Side-chain swaps in a nanobody directed at a DUF1292 protein

The target is a DUF1292 domain-containing protein from Eubacterium cellulosolvens, possibly a single domain of it: MNNVNTEGCALIETDKDHLTLTTDDGKDLLCSIVGIFRTPEQSYIVLIPEDGSTQGKGYLMRFALTDDGMPDLAAIEDDAEYTKASDIFLSLTGRIHIEEE

The starting nanobody, numbered sequentially along its chain rather than by an antibody scheme, is: QVQLQESGGGLVQAGGSLRLSCAASGISLNIANAAWYRQTPGKQRERIAIINIDGSTAYVDSVKGRFTISRDDAKNTMYLQMNSLIPEDTAVYYCNLAYFEDRLLVFFWGRGTQVTVSS

In silico complex, binder last:
């Protein structure tokens, strides 16, 4: 059993299945949303790009909304933050979903 | 390299019980979410039970109270205890792991084991 503290953490419910990112070169990238969650300090999102570039593997990123309600995502630079967030995600993931292989 | 080996499937009469096993090698189960999925012909796979890295569990309504997922870290094996089986439980059952590797969420699947429930 890992020592994962999930106090104050929760999955965030959404009725959206997908999110479109605009890459630095101006191209759109459609992603499936695996999950969105929050800690007392930060919200996070897990996404799978639909272009096949990750072969079905998902990214974990910081998640926020702009003042206009648009997604604002950022990479997690700090290794300790990444490890903590990833462990929290794997402790909160109780949703049932169907994935095609 | 990660490997998953399911066992314990087979033919059983309605009302009976089976226990499925999923033995993992190449990864420790305590860093992964482990889940059982099932699939009937013509349908997509459905996740029916999950055990998270903190030990918490969740089930779909159709199996709640009848199925129990568990994990034995010493044997690096997860289980699905299936009681009060009905013909509608007939399916191929797959184990699945979800874990992070190289900052990517990875899903790894077993080959599946057939469960057939006769009336």
């Amino acid at each position: 059993m890992n020592n994962v503290n999930t106090e104050g953490c929760a999955l965030i419910e959404t009725d959206k299945d997908h999110l479109t990112l605009t890459t630095d070169d101006g191209k759109d990238l459609l992603c499936s949303i695996v999950g969105i969650f929050r800690t007392p300090e930060q919200s996070y999102i897990v996404l799978i790009p639909e272009d096949g570039s990750t072969q079905g593997k998902g990214y974990l990123m910081r998640f926020a909304l702009t003042d206009d309600g648009m997604p604002d995502l950022a990479a997690i630079e700090d290794d300790a933050e990444y490890t903590k967030a990833s462990d929290i995600f794997l402790s909160l993931t109780g949703r049932i979903h169907i994935e095609e292989e | 390299q990660v490997q998953l080996q399911e066992s314990g499937g087979g033919l059983v009469q309605a009302g009976g019980s089976l226990r499925l096993s999923c033995a993992a090698s190449g990864i420790s189960l305590n860093i992964a979410n482990a889940a059982w999925y099932r699939q009937t012909p013509g349908k997509q796979r459905e996740r029916i039970a999950i055990i998270n890295i903190d030990g918490s569990t969740a089930y779909v309504d159709s199996v709640k109270g009848r199925f129990t997922i568990s994990r034995d870290d010493a044997k690096n094996t997860m289980y699905l205890q299936m009681n009060s089986l009905i013909p509608e439980d007939t399916a191929v059952y797959y184990c699945n792991l979800a874990y992070f590797e190289d900052r990517l969420l990875v899903f790894f699947w077993g080959r599946g084991t057939q469960v057939t429930v006769s009336s």

All structures and changes in binding described here are computed, not measured.

The first design carries N52E in CDR2. In the starting nanobody, our initial reference, N52 rests against target S91 and hydrogen-bonds to its backbone. Predicted binding is much weaker, and the nanobody cannot be placed reliably on the target. Glutamate is longer, charged and unable to donate a hydrogen bond, so it probably fits poorly beside this backbone.

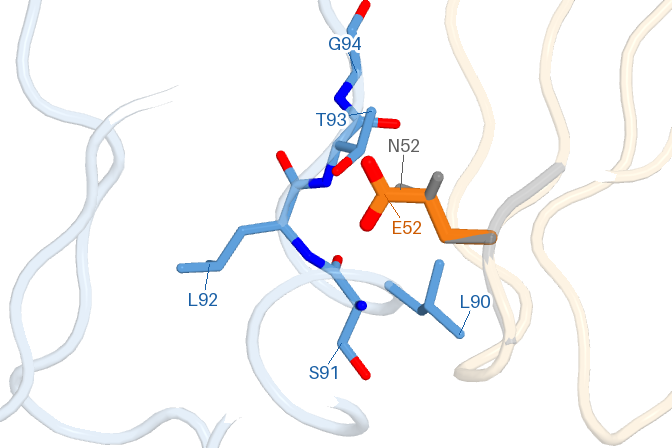
N52E overlaid on the reference pose near target S91, T93 and G94, with the old side chain gray, the new one orange and target residues blue. These views use one predicted model apiece and draw its polar contacts as dashes; the text follows the consensus of the predictions, so the two can differ.

In CDR1, I31T replaces an isoleucine that only grazes target N2 and L90. Predicted binding is reduced. T31 makes no lasting contact, and although binder F107 gains target V34, binder N52 loses its packing with S91, and I53 loses D87 and a backbone hydrogen bond to L90. A polar group here may unsettle the neighboring CDR2 loop.

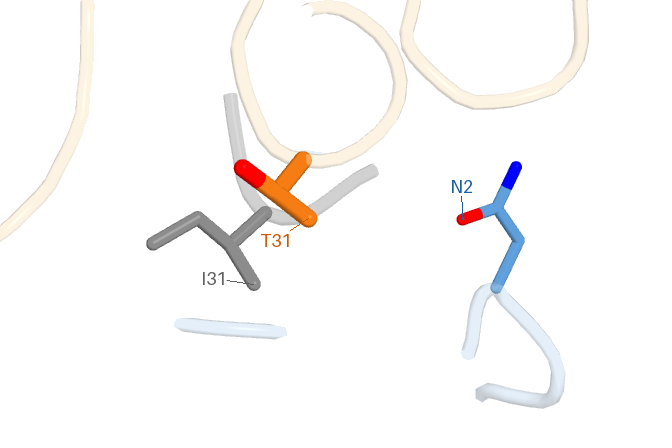
I31T beside target N2.

The swap D54N exchanges an acid for an amide at a CDR2 position that leans on target S91. Predicted binding is improved, and this design becomes the reference. N54 lies against target V4 and hydrogen-bonds to its backbone, while binder I53 gives up its backbone bond to L90. The likely advantage is that asparagine can donate hydrogen bonds and brings no negative charge to an acidic target.

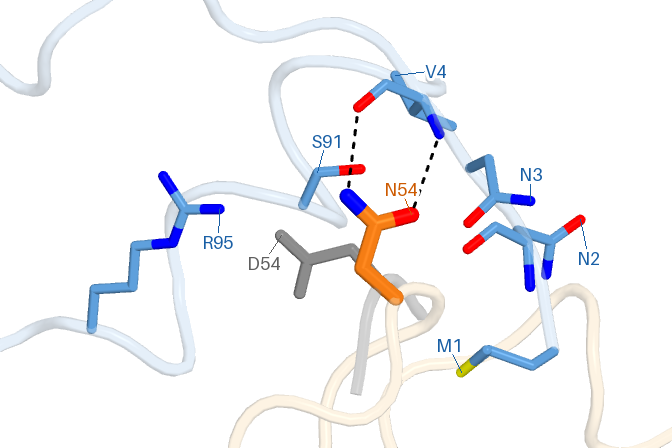
D54N with target M1 to V4, S91 and R95.

In CDR3, V106L lengthens a side chain that touches target K57. The design is inferior by the score. Leucine meets the same lysine and finds no new partner, so the contacts do not explain the loss.

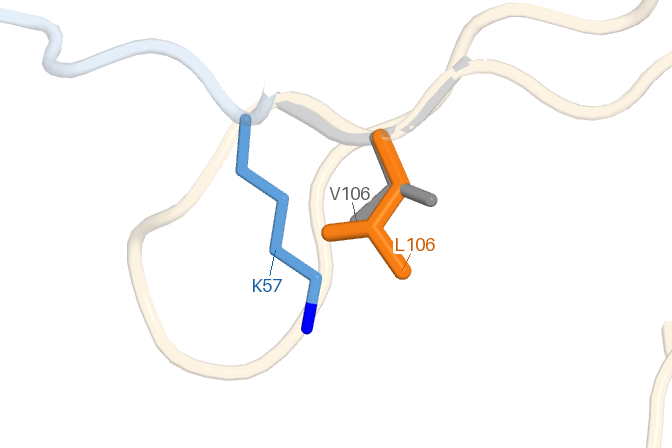
V106L next to target K57.

N54F puts an aromatic ring in place of the asparagine bonded to the backbone of target V4. Predicted binding is weaker. F54 contacts N3, V4 and S91, but the hydrogen bond is gone. Binder W109 gains target I98, while N33 loses its bond to target T93 and I50 loses G94. Position 54 appears to need a hydrogen-bond donor more than added surface.

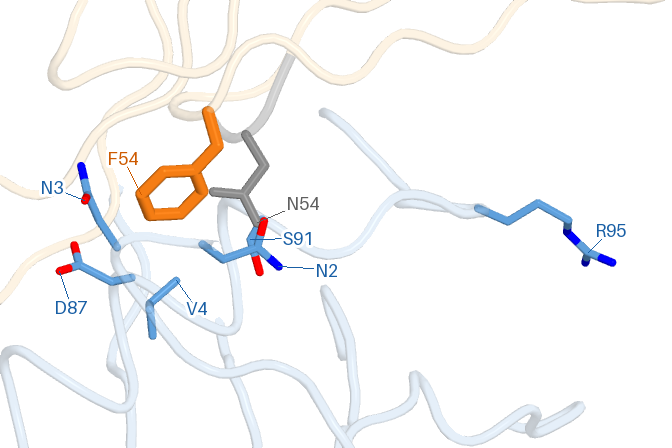
N54F among target N2, N3, V4 and S91.

Next door, I53F replaces an isoleucine that sits against target D87, L90 and S91 and uses its backbone to hydrogen-bond with N2. The swap is predicted to destabilize the complex. The ring keeps the helix contacts and touches N2 and V4, but the bonds to N2 disappear. Binder N54 also lets go of V4, and N52 no longer nestles against S91. The larger side chain probably displaces its neighbors.

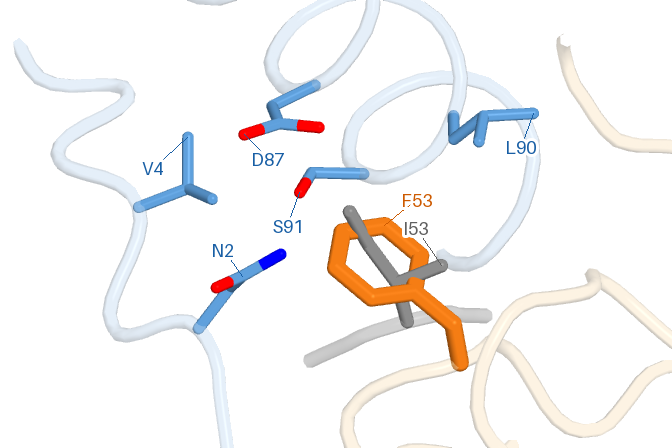
I53F with target N2, V4, D87, L90 and S91.

L104D introduces a charge in CDR3, where leucine lies across K57 and Y59 of a target strand. Predicted binding is greatly reduced, with no dependable arrangement of the complex. A nearby lysine might seem to invite an acid, but leucine presumably serves to cover the nonpolar stem of K57 and the ring of Y59, which aspartate cannot do.

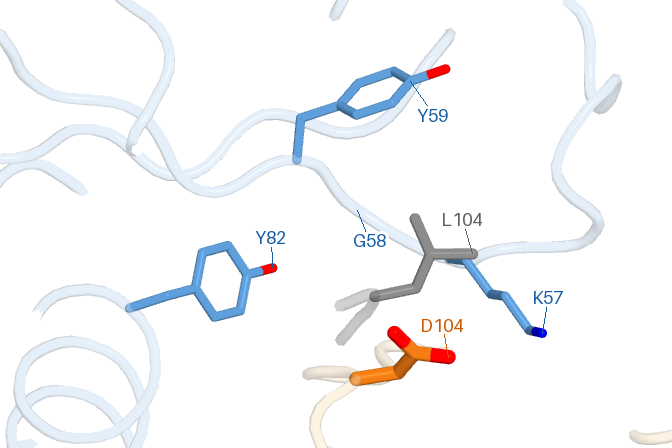
L104D near target K57, G58, Y59 and Y82.

With N52M, a flexible nonpolar side chain replaces the asparagine that bonds to the backbone of target S91 and contacts S91 and G94. This design is far inferior by the score. Methionine touches both residues but lacks the hydrogen bond, and binder N54 loses its hold on V4. Together with N52E, this suggests a need for a short, neutral donor.

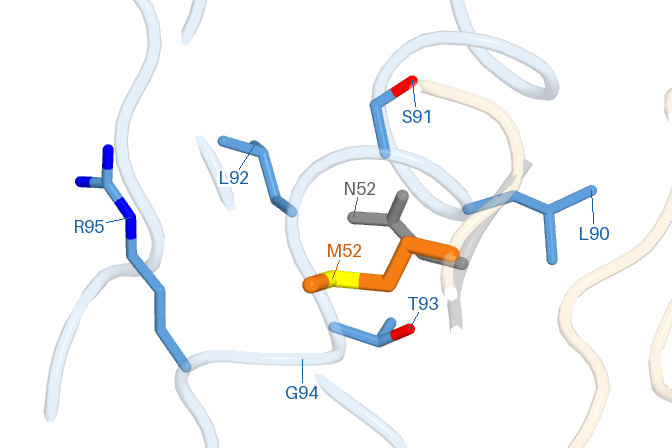
N52M along target L90 to R95.

I53L moves the branch point of the side chain that meets target D87, L90 and S91, in the residue whose backbone bonds to N2. Predicted binding is much weaker, and the model settles on no trustworthy placement. Leucine matches isoleucine in size and hydrophobicity, so shape is the likely issue.

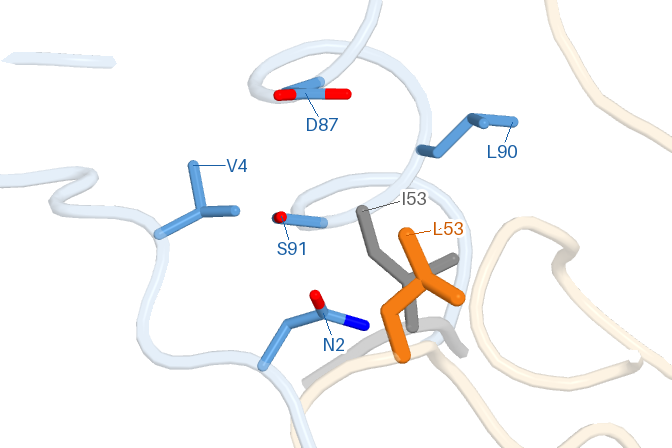
I53L overlaid on the reference pose, with target N2, V4, D87, L90 and S91.

F100L alters a CDR3 residue whose ring lies among target L60, on a strand, and the helix residues Y82, S86, F89 and L90. The swap is predicted to destabilize the complex severely, leaving its geometry uncertain. Leucine is probably too small, and not flat enough, to fill this largely hydrophobic pocket.

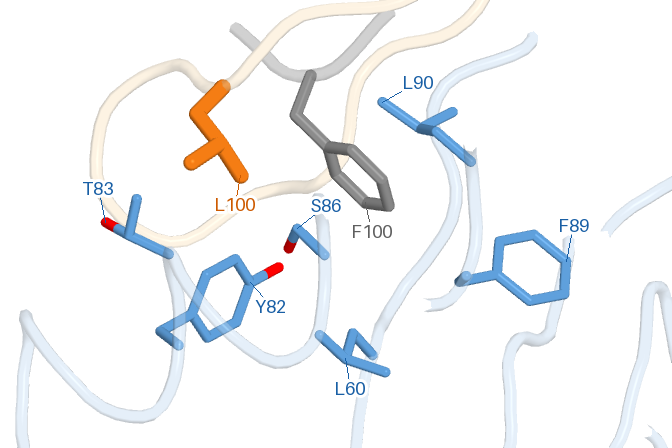
F100L surrounded by target L60, Y82, S86, F89 and L90.

Back in CDR1, N33F replaces an asparagine that touches target L90 and hydrogen-bonds to both its backbone and T93. Predicted binding is sharply reduced, and no reliable binding mode emerges. Phenylalanine can make neither bond and may be too bulky for the space at the end of the helix.

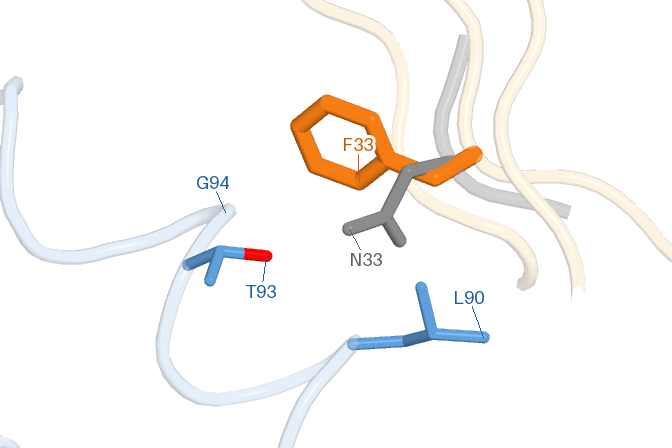
N33F near target L90, T93 and G94.

F100Y adds a hydroxyl to the ring held by target L60, Y82, S86, F89 and L90. Predicted binding is far weaker, and the position of the nanobody is in doubt. The hydroxyl may crowd the pocket or be buried without a partner. Taken with F100L, the result points to a close, nonpolar fit for phenylalanine.

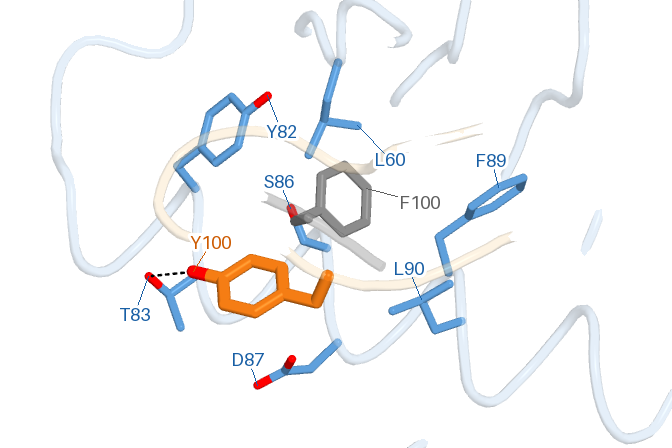
F100Y among target L60, Y82, S86, F89 and L90.

Y99A trims a CDR3 tyrosine that merely brushes target L90. Predicted binding is stronger, and the new reference is D54N/Y99A. A99 has no persistent contact with the target, but binder N52 gains a hydrogen bond to the backbone of T93, while N33 loses its bond to that residue. The effect seems indirect: removing a bulky ring may let the loops settle more favorably.

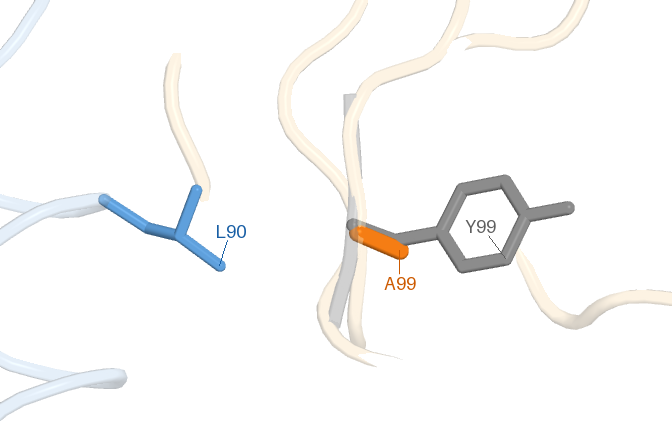
Y99A beside target L90.

I53V removes one carbon from the isoleucine that now contacts target D87 and L90 and bonds to N2 through its backbone. Predicted binding is greatly reduced. Valine touches N2, L90 and S91 but loses D87 and the bonds to N2. Binder N30 also loses its bond to N2, N52 its bond to T93, and N54 its packing with N3. Since phenylalanine and leucine also fare worse, both the length and the branching of isoleucine appear to matter.

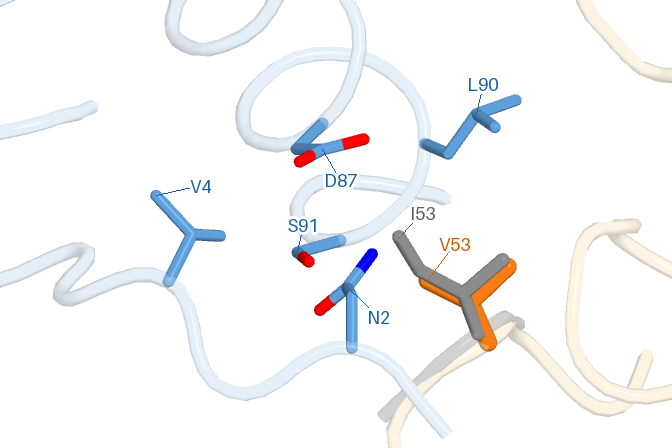
I53V with target N2, V4, D87, L90 and S91.

In CDR3, L105I changes a leucine that contacts target V46 and G58 and forms a main-chain hydrogen bond with G58. The design is much inferior by the score. I105 keeps that bond but trades V46 for F89. Binder F107 gains target I48, while I50 loses G94 and N52 loses its bond to T93. Branching closer to the backbone may keep the side chain from reaching V46 and shift the whole nanobody.

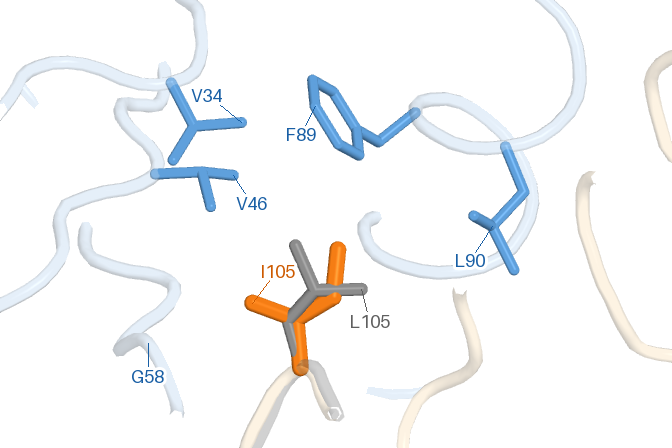
L105I near target V34, V46, G58, F89 and L90.

I31V shortens the CDR1 isoleucine that has only a glancing contact with target L90. Predicted binding is essentially unchanged, and the reference stays. Valine skims L90 just as lightly. It is shaped much like threonine, so the earlier loss with I31T probably reflects polarity rather than size.

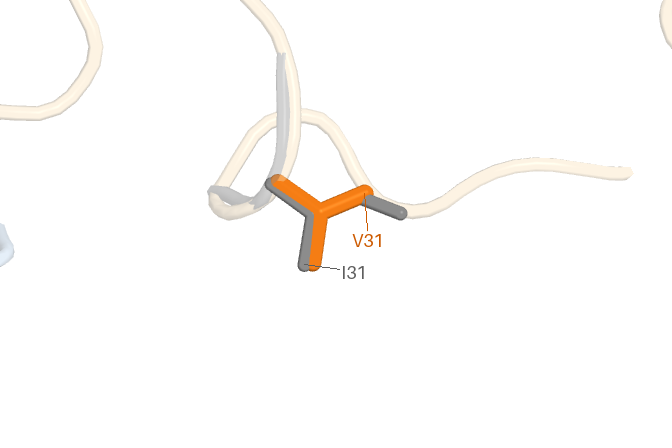
I31V, with no target residue close enough to be drawn.

The best design overall is D54N/Y99A. Its predicted binding is much stronger than that of the starting nanobody, and its interface is modelled with confidence. Its sequence is: QVQLQESGGGLVQAGGSLRLSCAASGISLNIANAAWYRQTPGKQRERIAIININGSTAYVDSVKGRFTISRDDAKNTMYLQMNSLIPEDTAVYYCNLAAFEDRLLVFFWGRGTQVTVSS

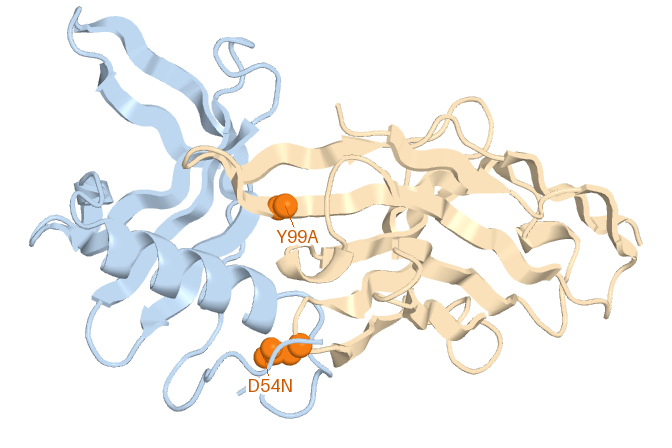
The final complex, with the target pale blue, the nanobody pale orange and the side chains changed by D54N/Y99A as orange spheres.

Against this target, the predictions favor closely fitted hydrophobic side chains supported by small, neutral hydrogen-bond donors. On the binder, they favor phenylalanine at 100 for the pocket around target L60, Y82, F89 and L90, and isoleucine at 53 against D87 and L90. Along the target strand, they favor leucine at 104 over K57 and Y59, leucine at 105 reaching V46, and valine at 106. Asparagine is preferred at binder positions 33 and 52, which bond to the target backbone around the end of the helix, and at 54, which in the final model bonds to N3, V4 and S91. Binder R103 forms a salt bridge with target D79, but is never varied, so its contribution is untested.

At the margins, alanine is favored over tyrosine at 99, and either isoleucine or valine suits 31. The predictions argue against acids at 52, 54 and 104, nonpolar replacements for the bonding asparagines, and threonine at 31. They also argue against seemingly conservative swaps at 53, 100 and 105, where a small change in shape brings a large predicted loss of binding.